Client: The target is an IS30 family transposase from an unclassified Cryobacterium.

Target sequence: MKDRPAEADDRQTPGHWAGDMIVGRYSASHIVTLVERHSRLLIAIPLPLGAKSERVIAALIDVFNKLPEPLRRTSTWDRGTEMVRHADFTAATGVPVFFCEAYSPWQRGTNENTNGLLRQYLPKSTDLNLTSATRLEEIVTELNDRPRRALKWQTPHEVYNAAVLASTA

Starting nanobody: QVKLEESGGGLVQAGGSLRLSCAASGRTSSIDETGWFRQTPGKERELVAAINRRGDRTHYADSVKGRFTISRDNAKSTVYLQMNSLKPEDTAVYYCAAVERPLGILYWGPGTQVTVSS

Backbone model:
């Protein structure tokens, strides 16, 4: 955590992602969440074949290698369990991974807010493997198109797209 | 998956007008924002104008405000740039760019030349 660029903490610089996982009924189904800290854009990645670290890392590599290069600066996780193979992720993407320090809840605030919104649609009793890909996409799109007070009533999509266009040279 | 093609460029006298078109094909439903860039030799690309999917939010560079208007026709998957009161300084290759949701993948057209003679 001490080596993470200070810009990742200020929410002013695009390209700094916060990662986490939500779990379903009996901890038997999983979705990986990524939140871009500047725009609050949510990406949700279902893991229907399980959440073994190899599958988590492969899914993250696929997503990050599709991101525009200026938008893939860092990835921060509050727990290391889903990211035990983080060196493989960094080798494949060039994206450094940072972990929140133990007992530092202020470092986790972005994912807790967004995961809370996501839980309104997907309660903890839900079998996440029964949520269709189409339904998950609808939920994520609704959250990303929701105007946010903290974004001066812009949506996460609008703020993210502006950053993509502004970082193009 | 997304292909962009510009048209409408050409030679025009200062003070004249041109309308550029950017036609999209392929997975056009995934396009979230479309922008026009321009570039002169030896300079970096400049974002000129952008419009969101619904057409209700636009952005313009200060250098073109009041002279250029961006618009869209979703039935034709086409974005337009109406360029009025053209100046020799507007001479450039104009590129259409589209931002694909959710990841922000950027697609480019091949460009169209606009030349404004004095």

Consultant: Every structure and binding outcome here is predicted from a model of the interface rather than measured.

Client: Numbering sequentially along each chain, binder R57 in CDR2 lies against target E158 and forms a salt bridge with it. What does R57Y do to affinity?

Consultant: It lowers predicted affinity sharply, and no reliable bound arrangement emerges. The bulky ring may fit poorly here. The starting design remains the running best.

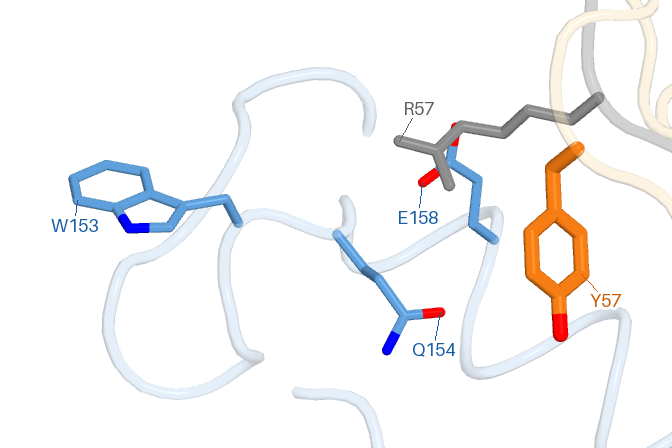
R57Y, with the old side chain gray, the new one orange, and target W153, Q154 and E158 blue. These views use one predicted model apiece and draw its polar contacts as dashes; the description keeps to bonds found in a majority of the models.

Client: P102 in CDR3 grazes target L41 and Y160. Suppose P102S were introduced: what would happen?

Consultant: Binding is predicted to weaken, and the nanobody's placement becomes uncertain. Proline's rigidity may help shape the loop.

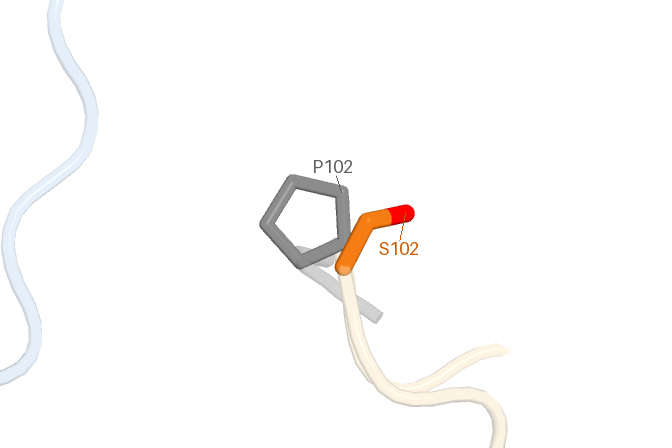
P102S, with no target residue near enough to draw.

Client: I105 in CDR3 brushes target K66 and P68. Does I105Q lose or gain affinity?

Consultant: It gains predicted affinity and becomes the running best. Glutamine keeps those light contacts, while binder N52 gains a hydrogen bond to target E158 and binder L106 settles against target V164. A polar side chain may suit this edge better.

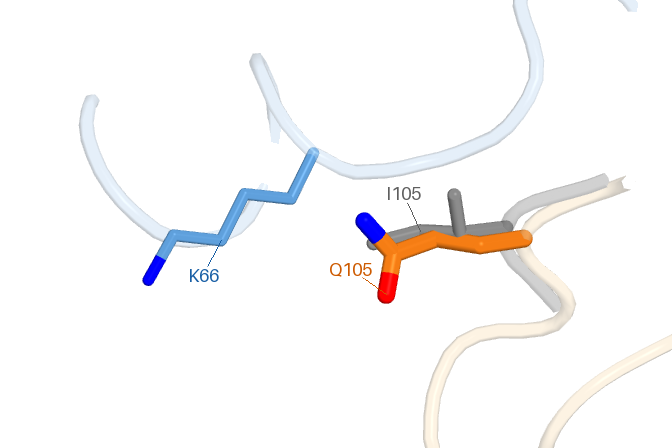
I105Q beside target K66.

Client: D32 in CDR1 rests against target N161 and hydrogen-bonds to it. Does D32N retain, exceed or fall short of the running best's binding?

Consultant: It falls far short in the prediction, with no dependable complex. Asparagine is similar in size and can still hydrogen-bond, so the charged carboxylate probably matters.

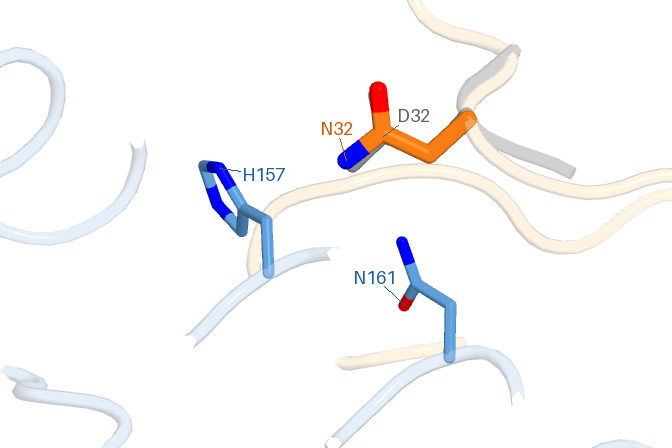
D32N near target H157 and N161.

Client: T34 in CDR1 makes no consistent target contact. Tell me what T34V does to affinity.

Consultant: It raises predicted affinity and joins I105Q in the running best. Valine has no consistent contact either, and binder L47 loses its packing against target L165, so the contacts don't explain the gain.

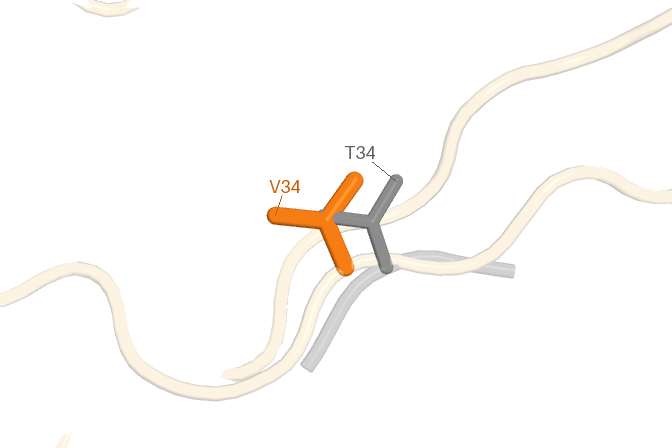
T34V, with no target residue close enough to show.

Client: L103 in CDR3 nestles against target I43, K66 and L67, and its backbone hydrogen-bonds to target Y160. What would happen with L103I?

Consultant: Binding would be expected to weaken, although all those contacts persist. Isoleucine branches nearer the backbone and may fit this largely hydrophobic patch less comfortably.

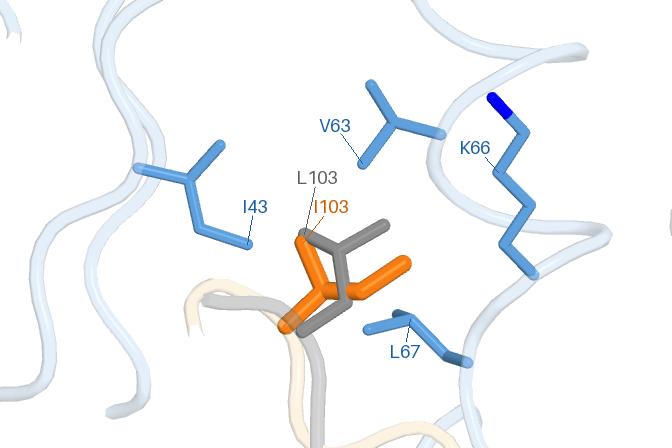
L103I among target I43, V63, K66 and L67.

Client: Does replacing that same packed leucine through L103N lose or gain affinity?

Consultant: It loses predicted affinity. The backbone bond and contact with target L67 survive, but packing against target I43 and K66 goes. Asparagine is probably too polar to replace leucine here.

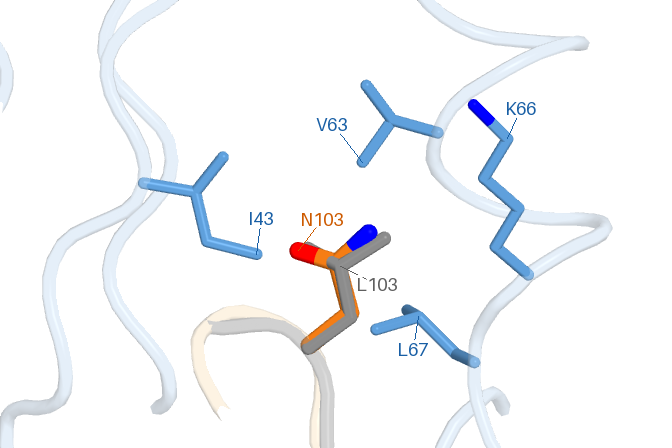
L103N among target I43, V63, K66 and L67.

Client: E33 in CDR1 sits against target N161 and L165. Determine how E33F compares with the running best.

Consultant: Its predicted binding falls short. Phenylalanine keeps both contacts and adds target E158, but binder R101 loses its hydrogen bond to target H157. The ring may disturb neighboring interactions.

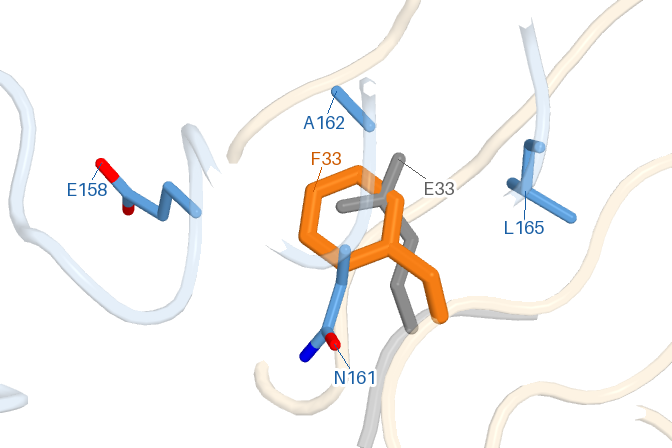
E33F near target E158, N161, A162 and L165.

Client: R101 in CDR3 forms a salt bridge with target D145, and both packs against and hydrogen-bonds to target H157. What does R101H do?

Consultant: It greatly lowers predicted affinity. Histidine only skims target E137 and H157, and binder D32 stops packing against target N161. Shorter and mostly neutral, histidine probably cannot supply arginine's reach or charge.

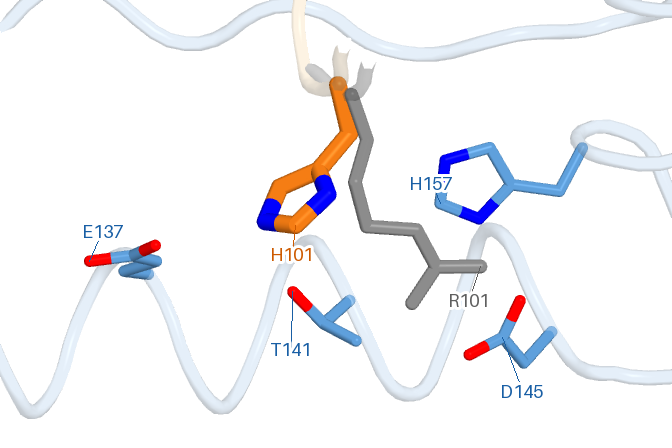
R101H with target E137, T141, D145 and H157.

Client: G104 in CDR3 lightly touches target P68, Y160 and V164. Suppose G104A were introduced?

Consultant: Modelled binding would weaken greatly. Alanine presses against all three, and binder L47 and N52 gain packing. However, binder L103 loses its backbone bond to target Y160, and binder V99 loses packing against target V164. Even a methyl group may wedge the loop out of place.

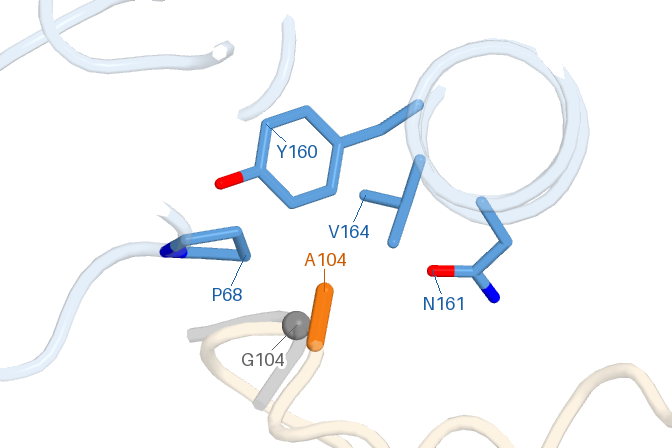
G104A with target P68, Y160, N161 and V164.

Client: Back at binder R101, the partner of target D145 and H157, does R101Q lose or gain affinity?

Consultant: It loses a great deal in the prediction. Glutamine keeps the target H157 contacts and hydrogen-bonds to target N161, but the salt bridge disappears, as does binder N52's bond to target E158. Both mutations here suggest that a positive charge reaching target D145 matters.

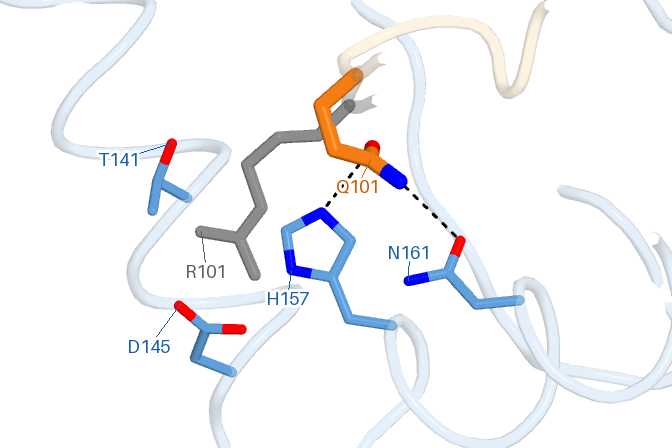
R101Q with target T141, D145, H157 and N161.

Client: Binder R57 still forms its salt bridge with target E158. With I105Q+T34V in place, does R57Y match, exceed or fall short of the running best?

Consultant: Its predicted binding falls short. Tyrosine loses the bridge and merely grazes target Q154, again suggesting that the ring finds no good fit.

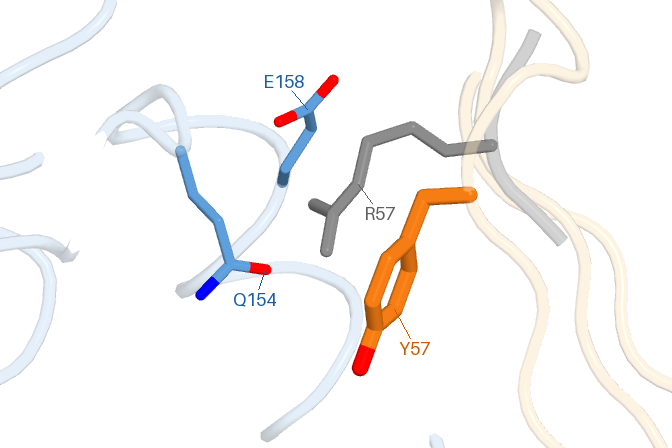
R57Y near target Q154 and E158.

Client: Tell me what R57I, replacing the same bridging arginine, does to affinity.

Consultant: It leaves predicted affinity about unchanged, and the running best keeps arginine. Isoleucine only brushes target Q154 and E158. The salt bridge therefore looks dispensable, and tyrosine's penalty more likely reflects its shape.

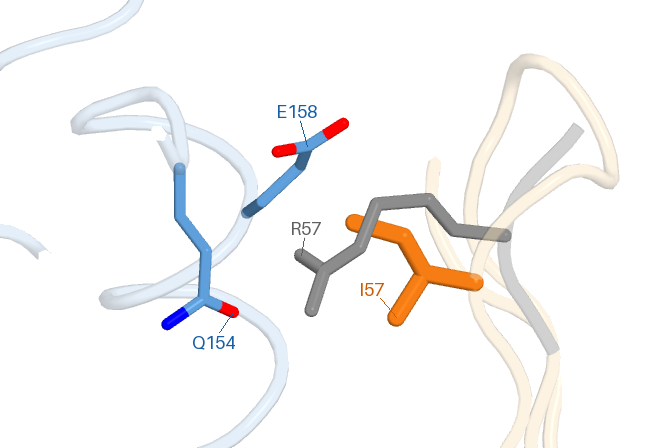
R57I near target Q154 and E158.

Client: V99 in CDR3 is tucked against target N161, V164 and L165. What would happen with V99L?

Consultant: Binding is expected to weaken. Leucine keeps those contacts, but binder D32 loses its packing against target N161. The extra length may crowd this part of the helix.

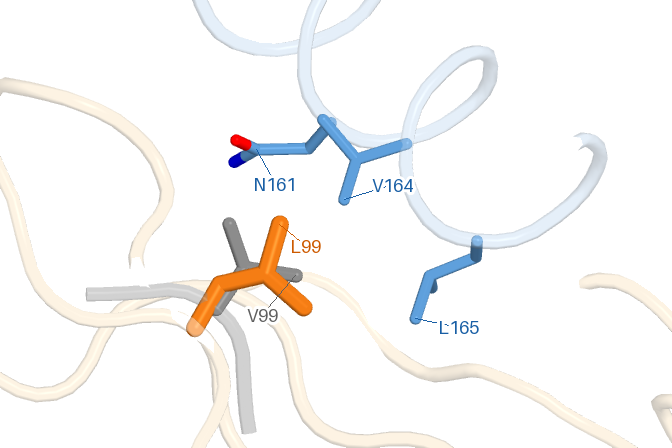
V99L against target N161, V164 and L165.

Client: N52 in CDR2 hydrogen-bonds to target E158. Does the N52V variant lose or gain affinity?

Consultant: It gains predicted affinity and becomes the running best. Valine trades the hydrogen bond for packing against target E158. Glutamate has a hydrocarbon stem, which may suit a small nonpolar neighbor.

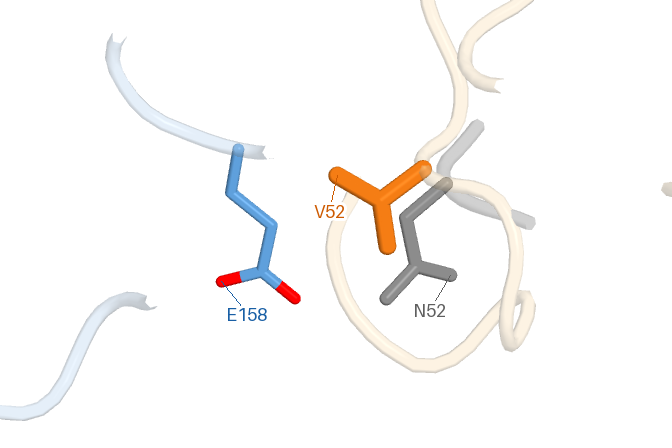
N52V beside target E158.

Client: Binder P102 now just skims target L41. Determine whether P102I retains, exceeds or falls short of the running best's binding.

Consultant: It falls far short in the prediction, with no trustworthy placement on the target. Polar and hydrophobic replacements both do worse, which suggests that proline's backbone constraint is what counts.

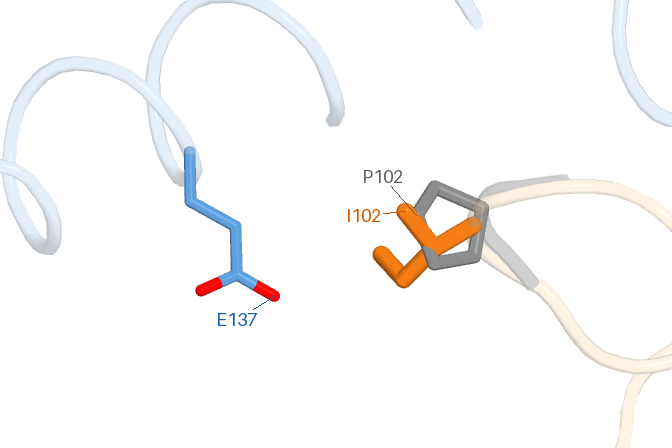
P102I near target E137.

Client: Q105 in CDR3 now leans on target K66. What does Q105P do to affinity?

Consultant: It lowers predicted affinity sharply. Proline only grazes target K66 and P68, and the binder's framework residue F37 loses packing against target T168. Rigidity at this position may distort the loop.

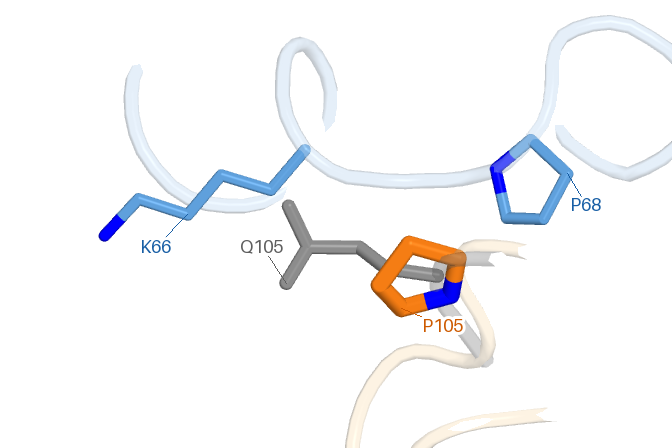
Q105P near target K66 and P68.

Client: Which design is best overall?

Consultant: The one carrying T34V+N52V+I105Q. It is predicted to bind far better than the start, and its interface is modelled with confidence.

Final sequence: QVKLEESGGGLVQAGGSLRLSCAASGRTSSIDEVGWFRQTPGKERELVAAIVRRGDRTHYADSVKGRFTISRDNAKSTVYLQMNSLKPEDTAVYYCAAVERPLGQLYWGPGTQVTVSS

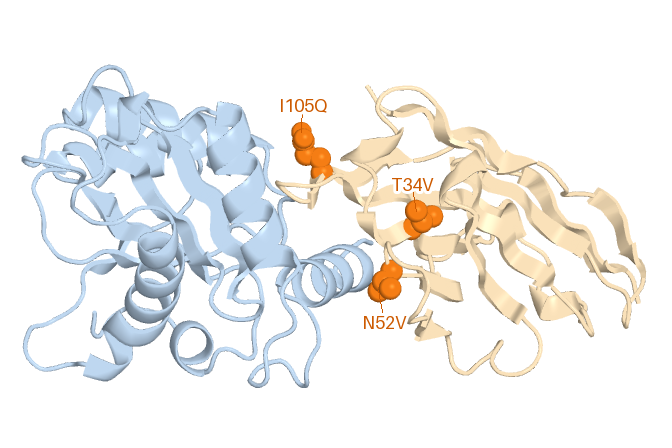
The final complex, with the target pale blue, the binder pale orange, and the T34V, N52V and I105Q side chains as orange spheres.

Client: What does this target want from a binder?

Consultant: In CDR3, the predictions favor a long, positive R101 reaching target D145 and H157, a compact V99 against target N161, V164 and L165, and a hydrophobic L103 against target I43, K66 and L67. A rigid P102 and a tiny G104 probably position that loop.

They also favor the binder's acidic D32 at target N161, with E33 alongside, a small nonpolar V52 against target E158, and a polar Q105 by target K66. Binder V34 helps for unclear reasons, and position 57 accepts arginine or isoleucine. Binder F37, L106 and W108 gather around target T168, though no variant tests them.

On the binder, the predictions argue against phenylalanine at 33, tyrosine at 57, added bulk at 99 or 104, and proline at 105. They also disfavor removing the charge at 32 or 101 and replacing P102 or L103, even when the swap is as conservative as L103I.